# Two Helices on the Trp Repressor: Questions at the Interface

## The surface being covered

The binder covers a patch built mostly from target helices, with two short loops at its edges. One side is strongly acidic, lined with glutamates. Another is greasier, with a tryptophan, leucines and a loop proline. The target is the Trp repressor of Spirochaeta thermophila, a member of a family that shuts down tryptophan synthesis genes when tryptophan is plentiful. The binder is a 73-residue miniprotein that meets it with two helices.

Every structure and every verdict here comes from computation; no experiment has tested any of them.

Target sequence: MGKNDVRNYYNELVEAIASVDDPEKLARFFDELFTPAERARFALRWELMVLLAHGYTQREVADRLGVSLCKVTRGAKILKNPSSVTWELLERMEEAHAKKNPAQ

Starting binder sequence: NDENDPSPLGSIRRRYRHALRVYRRVMRKVASLLRQYEASGGDPRIGVLLEDAQDSAEMLRARAEAIAAEGRQ

Computed backbone of the complex, before any changes:
């Protein structure tokens, strides 16, 4: 199975994820399909993006998460595009957190 | 009251306000680092931190403007 087949299956996985609108069902799917180590890497990547969006500098993020500055710089490059889908998703989740704490 | 408005405009306003709040916080960090840089006679280690903060501020400013542009459509 070649590299082209890997890309095709990646796109199919994305479509499968997009077809699920129940977060609990999606969480079970991730638990079944991915190892704990893989899920931890996904979570760390997301935390990196959250911290950048909250105004932590690249070096602050690298220090806080114990990751290379190169990895953080790649994340920051995504957010330097002010129209990125990643910005949209980060803000959607920030608003969801605010609904849990509406007094502020 | 836009804090409770579930509409797309309510979301845009909350996101914009939050983005500006983060931007202002980073700009205070920029101001502090600039004072330290000048007081040190231009210490390059502080200069690196200042550049990082300026990059973060510009990123946040650009996003705030993009949210504002969304609200004008």
């Amino acid at each position: 199975m070649g590299k082209n087949d890997v890309r095709n299956y990646y796109n199919e996985l994305v479509e499968a994820i997009a077809s699920v609108d129940d977060p609990e069902k999606l969480a079970r799917f991730f638990d079944e399909l991915f190892t704990p180590a893989e899920r931890a890497r996904f979570a760390l990547r997301w935390e990196l993006m959250v911290l950048l969006a909250h105004g932590y500098t690249q070096r602050e993020v690298a220090d806080r998460l114990g990751v290379s500055l190169c990895k953080v710089t790649r994340g920051a490059k995504i957010l330097k595009n002010p129209s990125s889908v990643t910005w949209e998703l980060l803000e959607r989740m920030e608003e969801a957190h605010a609904k849990k704490n509406p007094a502020q | 009251n836009d804090e409770n408005d579930p509409s797309p405009l309510g979301s845009i306003r909350r996101r914009y306000r939050h983005a500006l709040r983060v931007y202002r916080r980073v700009m205070r960090k920029v101001a502090s680092l600039l004072r330290q840089y000048e007081a040190s006679g231009g210490d390059p280690r502080i200069g690196v931190l200042l550049e990082d903060a300026q990059d973060s501020a510009e990123m946040l400013r650009a996003r705030a403007e993009a949210i504002a542009a969304e609200g004008r459509q």

In the starting design, the binder's first helix faces the target's glutamates: binder Arg14 pairs with target Glu95, Arg15 with Glu91, and Lys29 with Glu60. The second helix sets binder Met59 against target Leu79 and Trp87, and Ala62 and Ala66 against target Pro82. Each design below changes one binder residue in the reference, the best design so far. A substitution is carried forward only when it becomes part of a new reference.

## The start of the first helix

Q: Ser11 sits near the start of the binder's first helix. What does the substitution Ser11Ala do?

A: It leaves the design level with the reference by the score, so Ser11 stays. Serine hydrogen-bonds to target Glu95, while alanine has only slight contact with it. Binder Arg15 also stops packing on target Glu91, though its salt bridge there remains. The lost hydrogen bond probably counts for little in the prediction.

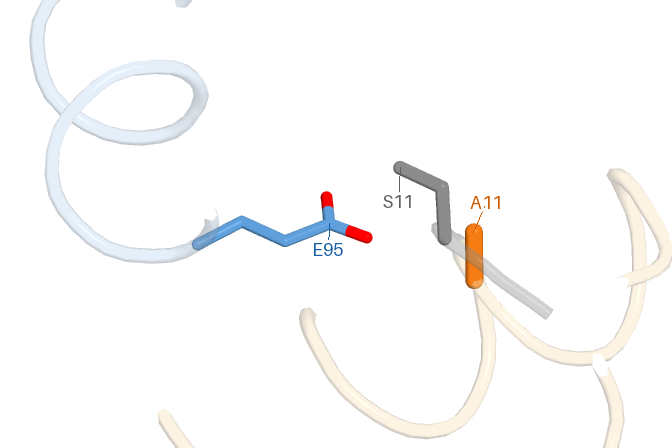
Close-up of Ser11Ala near target Glu95, with the old side chain gray, the new one orange and the target blue. In every panel, a dashed line is a polar contact in that particular model; the text follows the consensus of the predictions, so the two can differ.

Q: At the same position, what happens with a longer polar side chain, Ser11Gln?

A: This too is neither superior nor inferior by the score, and the reference is unchanged. Glutamine can hydrogen-bond, yet here it settles into no lasting contact, and serine's bond to target Glu95 disappears. Together with the alanine result, this suggests that the serine's contact is dispensable.

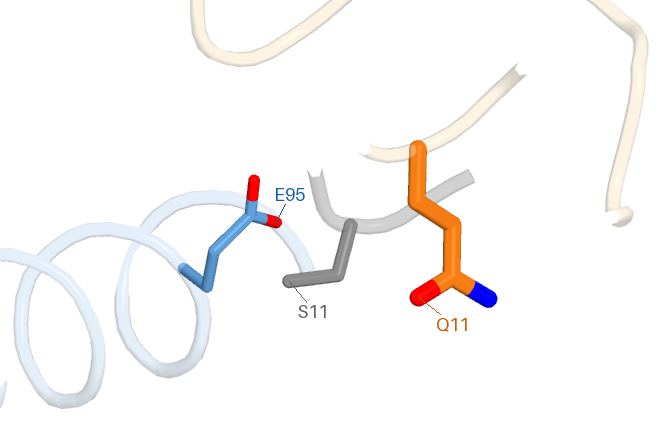
Close-up of Ser11Gln, with target Glu95 drawn.

## The second helix, middle to end

Q: Ala62 lies within the binder's second helix. How does Ala62Pro fare?

A: It is far inferior by the score, and the reference keeps Ala62. The alanine packs on target Pro82; with proline, the prediction no longer places the binder dependably, so no new contacts can be read. A likely reason is that proline, which lacks a backbone N-H to give, disrupts the helix.

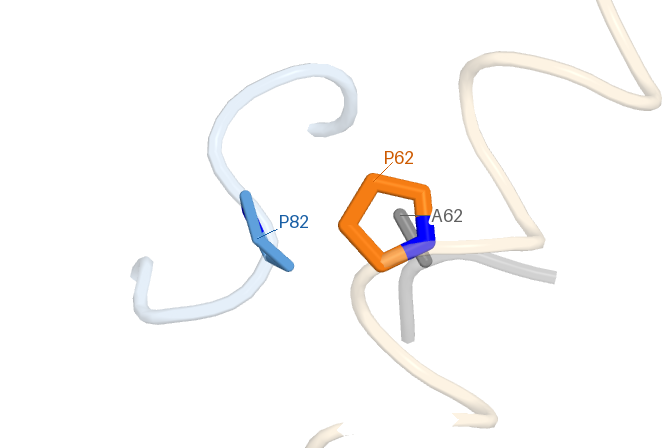
Close-up of Ala62Pro laid onto the earlier design's pose, with target Pro82 drawn.

Q: Further along the same helix is Ile67. What is the effect of Ile67Tyr?

A: The substitution is predicted to diminish binding, and it is not kept. Isoleucine only grazes target Glu91, whereas tyrosine packs on it. Around it, however, binder Arg15 trades its salt bridge with Glu91 for one with Glu95, and binder Ala66 loses its packing on target Pro82. Perhaps the bulkier side chain disturbs neighbors that were already well placed.

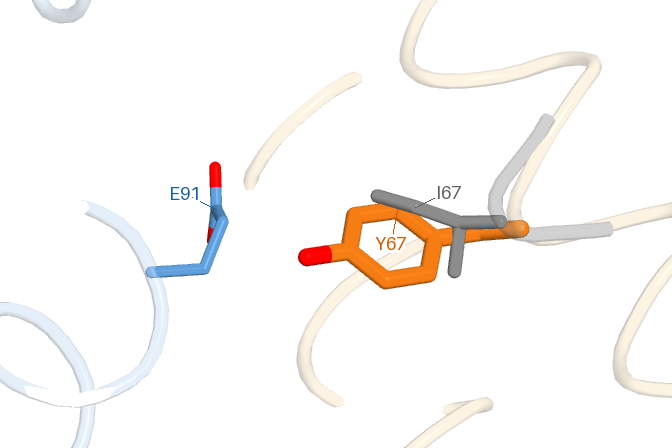
Close-up of Ile67Tyr, with target Glu91 drawn.

Q: Met59 is also on the second helix. What follows from Met59Asp?

A: The design is predicted to bind far more weakly, and Met59 remains. Methionine packs on target Leu79 and Trp87. With aspartate, the model offers no trustworthy placement on the target. The probable cause is that a small, charged side chain is a poor substitute for a greasy one against these residues.

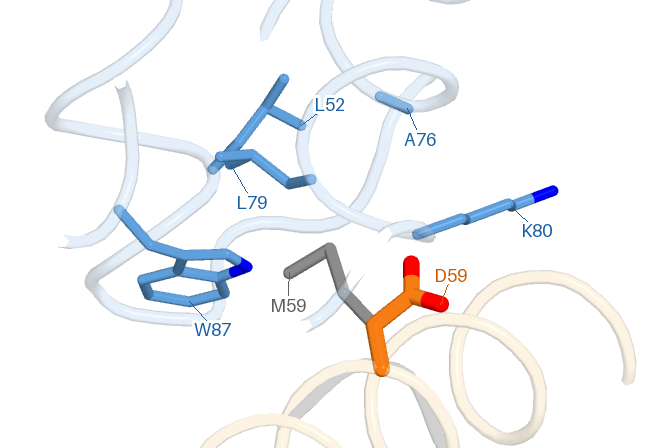
Close-up of Met59Asp laid onto the earlier design's pose, with target Leu52, Ala76, Leu79, Lys80 and Trp87 drawn.

## Along the first helix

Q: Lys29 lies toward the far end of the binder's first helix. Does Lys29Arg, which keeps the positive charge, change anything?

A: It does: the design is inferior by the score, and lysine stays. Both side chains form a salt bridge with target Glu60, and no other contact is seen to change. The contacts therefore leave the drop unexplained.

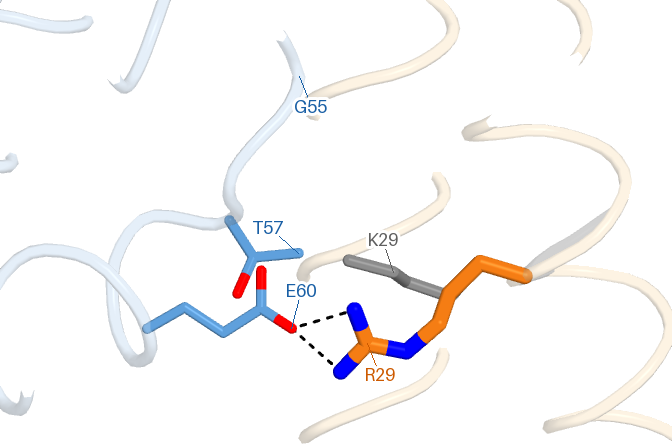
Close-up of Lys29Arg, with target Gly55, Thr57 and Glu60 drawn.

Q: His18 is midway along the first helix. What does His18Arg do?

A: It is superior by the score and becomes the new reference. Both histidine and arginine pack on target Glu94. In addition, binder Arg14 now packs on target Glu95, and binder Asp55, on the other helix, gains a hydrogen bond to target Gln58 and a salt bridge with target Lys80. A firmly positive side chain probably suits this acidic stretch better than histidine, which is often neutral.

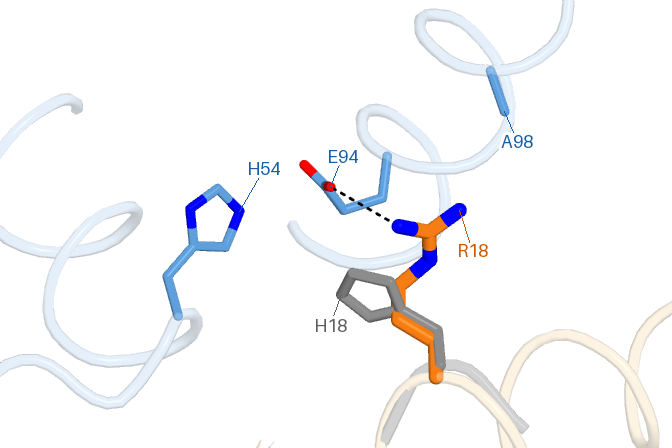
Close-up of His18Arg, with target His54, Glu94 and Ala98 drawn.

Q: With Arg18 in place, consider Leu9, close to the beginning of the first helix. What does Leu9Glu do?

A: It ranks about even with the reference, which is retained. Neither leucine nor glutamate holds a steady contact with the target. Binder Asp55 loses both its hydrogen bond to target Gln58 and its salt bridge with target Lys80, but the score hardly responds. Those two contacts may be weakly held or of small value.

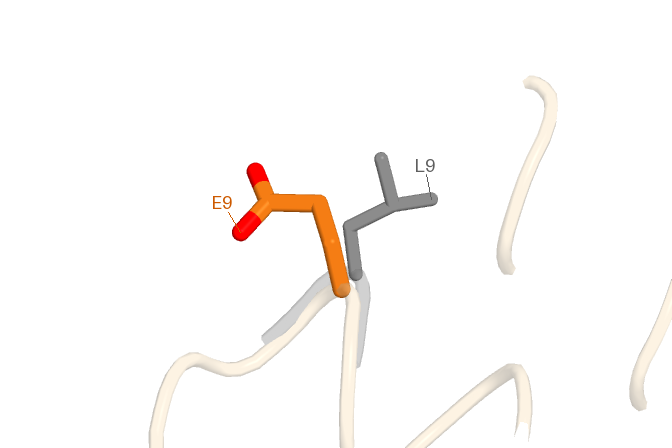
Close-up of Leu9Glu, where no target residue is close enough to be drawn.

Q: Back at position 11, still with Arg18 present, what does Ser11Tyr do?

A: It is predicted to boost binding, and Tyr11 joins Arg18 in the reference. In the Arg18 background, Ser11 no longer touches the target steadily; tyrosine packs on target Glu95. Binder Arg18 shifts its packing from Glu94 to Glu95, while Arg14 stops packing there but keeps its salt bridge. The broad aromatic ring likely offers a packing surface that serine lacks.

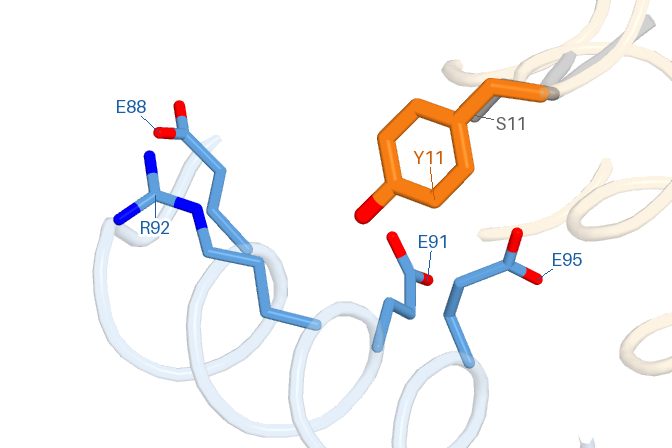
Close-up of Ser11Tyr, with target Glu88, Glu91, Arg92 and Glu95 drawn.

## The second helix, start to middle

Q: Arg45 is near the start of the binder's second helix. What does the charge reversal Arg45Glu do?

A: The design is superior by the score, so the reference now carries Arg18, Tyr11 and Glu45. Neither arginine nor glutamate touches the target steadily at this position. Elsewhere, binder Asp52 gains a hydrogen bond to target Thr57, and binder Arg63 packs on target Pro82. How a residue without contacts of its own would bring this about is not clear from the structures.

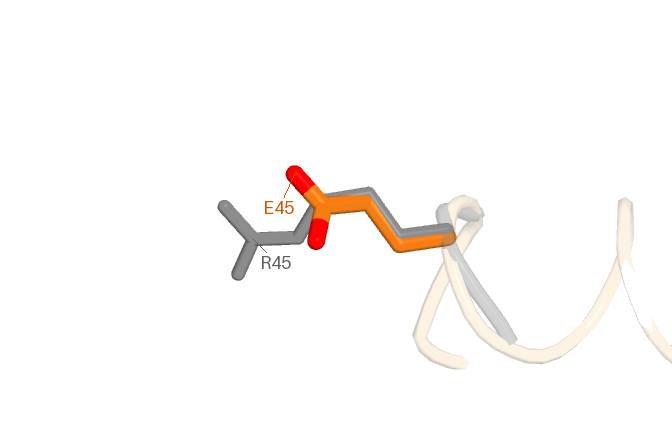
Close-up of Arg45Glu, where no target residue is close enough to be drawn.

Q: Ala53 comes a little later on that helix. What is the result of Ala53Leu?

A: It is predicted to diminish binding, and alanine stays. Leucine packs on target Thr57, which alanine only brushes, and binder Ser56 gains a hydrogen bond to the backbone of target Gly55. Against that, three contacts vanish: Lys29 with Glu60, Val48 with Arg59, and Asp52's hydrogen bond to Thr57. The extra bulk may push its surroundings out of place.

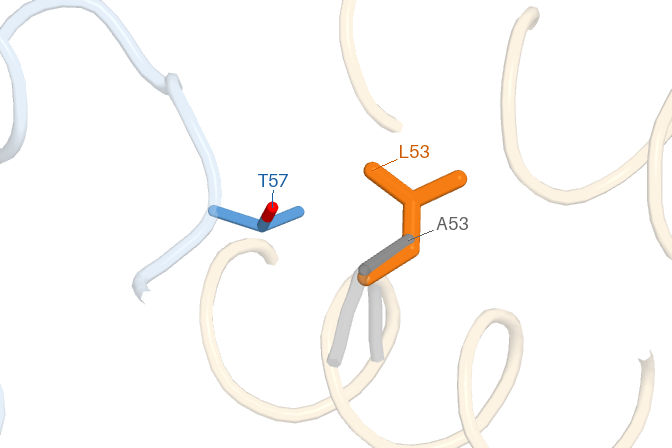
Close-up of Ala53Leu, with target Thr57 drawn.

## Later and earlier turns of the first helix

Q: Arg25 is in the latter half of the first helix. What does Arg25Lys change?

A: By the score, almost nothing, and Arg25 is kept. Either side chain hydrogen-bonds to the backbone of target His54. Binder Asp55 loses its salt bridge with target Lys80, and Arg63 loses its packing on Pro82. Sharing a positive charge and hydrogen-bonding ability, lysine can plausibly stand in for arginine here.

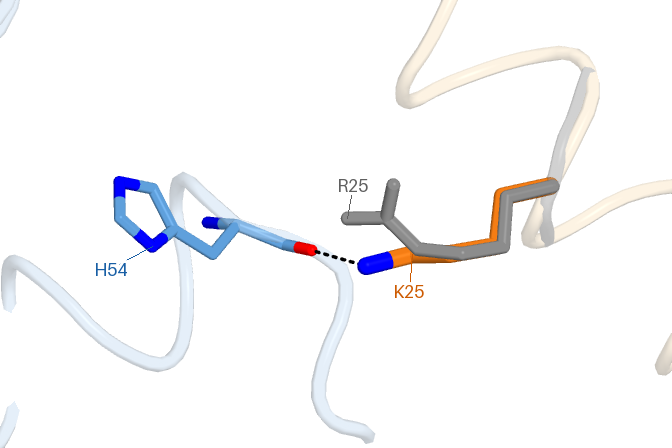
Close-up of Arg25Lys, with target His54 drawn.

Q: What if the charge is removed altogether, with Arg25Val?

A: This design also ties with the reference, which does not change. Valine makes no steady contact, so the hydrogen bond to the backbone of target His54 is gone, as is the salt bridge between binder Asp55 and target Lys80. Binder Lys29 adds a hydrogen bond to the backbone of target Gly55, which may offset part of the loss.

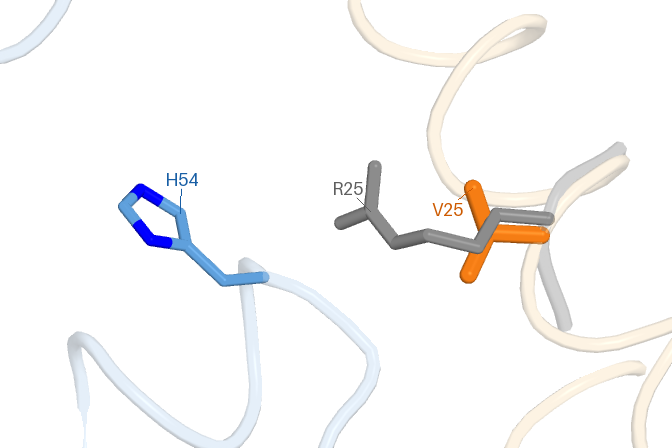
Close-up of Arg25Val, with target His54 drawn.

Q: Arg14 is nearer the start of the helix. What does Arg14Ala do?

A: It is inferior by the score, and Arg14 remains. Arginine's salt bridge with target Glu95 disappears, and alanine contacts nothing steadily. Binder Tyr11 gains a hydrogen bond to Glu95, while Arg63 stops packing on Pro82. The likeliest reason is the loss of a positive charge facing a glutamate, which Tyr11's new bond does not make up for.

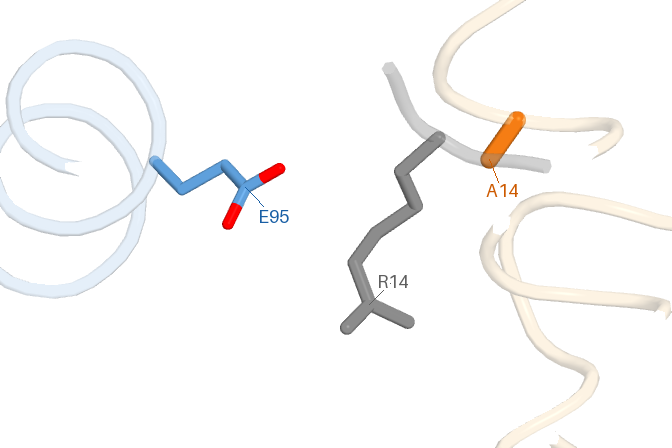
Close-up of Arg14Ala, with target Glu95 drawn.

## The second helix, toward its end

Q: Leu60 is next to Met59 on the second helix. What does Leu60Phe do?

A: It comes out roughly equal to the reference, and leucine stays. Phenylalanine packs on target Ala53, Gly55 and Trp87, where leucine has only light contact. Meanwhile, binder Val22 loses its packing on target His54, Asp52 loses its hydrogen bond to Thr57, and Arg18 moves its salt bridge from Glu95 to Glu94. Gains from the larger ring are perhaps canceled by these losses.

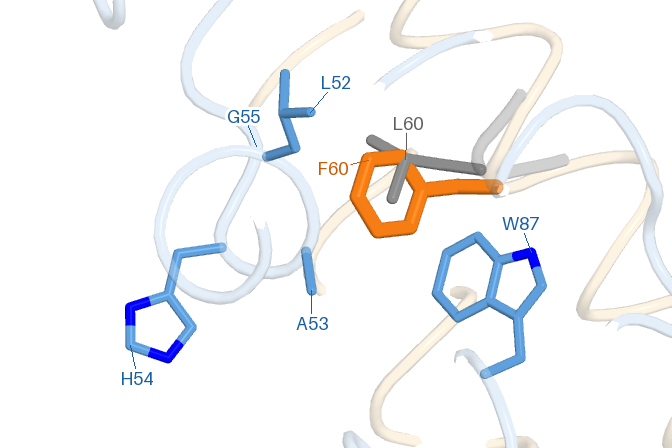
Close-up of Leu60Phe, with target Leu52, Ala53, His54, Gly55 and Trp87 drawn.

Q: Ile67Tyr can be asked again, now that the reference has Arg18, Tyr11 and Glu45. What does it do here?

A: It is far inferior by the score, and Ile67 stays. Tyrosine hydrogen-bonds to target Trp87 and Glu91, but the surrounding network is rearranged. Binder Arg15 and Arg63 both lose their salt bridges with Glu91, and Ala62 loses its packing on Pro82. Arg15 pairs with Glu88 instead, and Arg18 with Glu91. As before, the larger side chain seems to cost more around it than it gains.

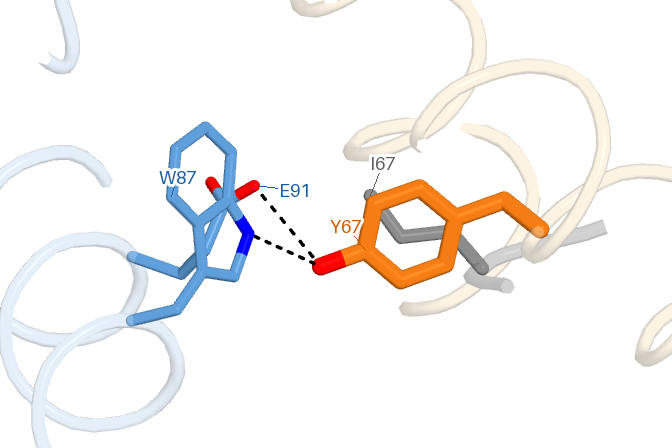
Close-up of Ile67Tyr in the later reference, with target Trp87 and Glu91 drawn.

Q: Arg63 sits beside Ala62 on the second helix. What does Arg63Pro do?

A: Binding is predicted to diminish greatly, and Arg63 is retained. Arginine hydrogen-bonds to the backbone of target Pro82, packs on Pro82 and Trp87, and forms a salt bridge with Glu91. With proline, the binder's placement is no longer reliable. Helix disruption and the loss of arginine's contacts are both plausible causes, and this design cannot separate them.

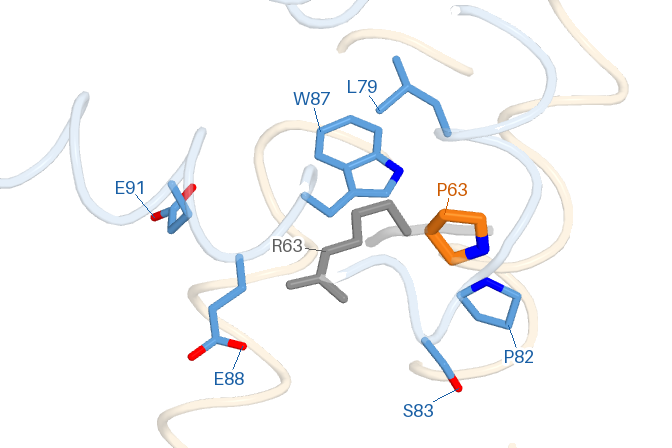
Close-up of Arg63Pro laid onto the earlier design's pose, with target Leu79, Pro82, Ser83, Trp87, Glu88 and Glu91 drawn.

## The finished design

The best design carries His18Arg, Ser11Tyr and Arg45Glu. It is far superior to the starting design by the score, and its interface is predicted with confidence.

Final binder sequence: NDENDPSPLGYIRRRYRRALRVYRRVMRKVASLLRQYEASGGDPEIGVLLEDAQDSAEMLRARAEAIAAEGRQ

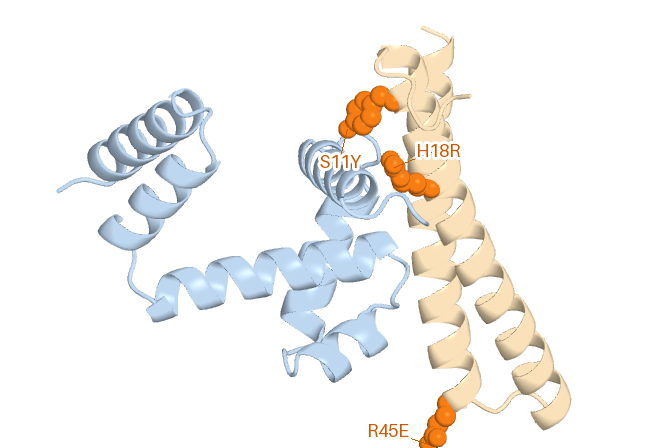
The whole final complex, with the target pale blue, the binder pale orange, and the side chains that differ from the start shown as orange spheres.

## What this target wants from a binder

The predictions favor positive side chains on the first helix, facing the target's glutamates. Arg14 matters by this measure, since alanine does worse there, and arginine outranks histidine at position 18. Charge alone is not the whole story: at position 29, lysine is preferred to arginine for reasons the contacts don't show. At position 25, arginine, lysine and valine are about equal. Position 11 favors an aromatic tyrosine, while alanine and glutamine, tried before Arg18 was present, only match serine.

On the second helix, position 59 calls for a greasy side chain against Leu79 and Trp87, and aspartate is strongly disfavored. Positions 62 and 63 should avoid proline; the arginine at 63 has many contacts, but no other replacement has been tried. Small alanine is preferred to leucine at position 53, and isoleucine to tyrosine at 67 in both backgrounds. Leucine and phenylalanine are interchangeable at 60.

Two cautions follow. A new contact is no guarantee of a better prediction, as Ala53Leu and Ile67Tyr show. And a residue that touches nothing can still matter: glutamate is favored at position 45, though the reason remains open.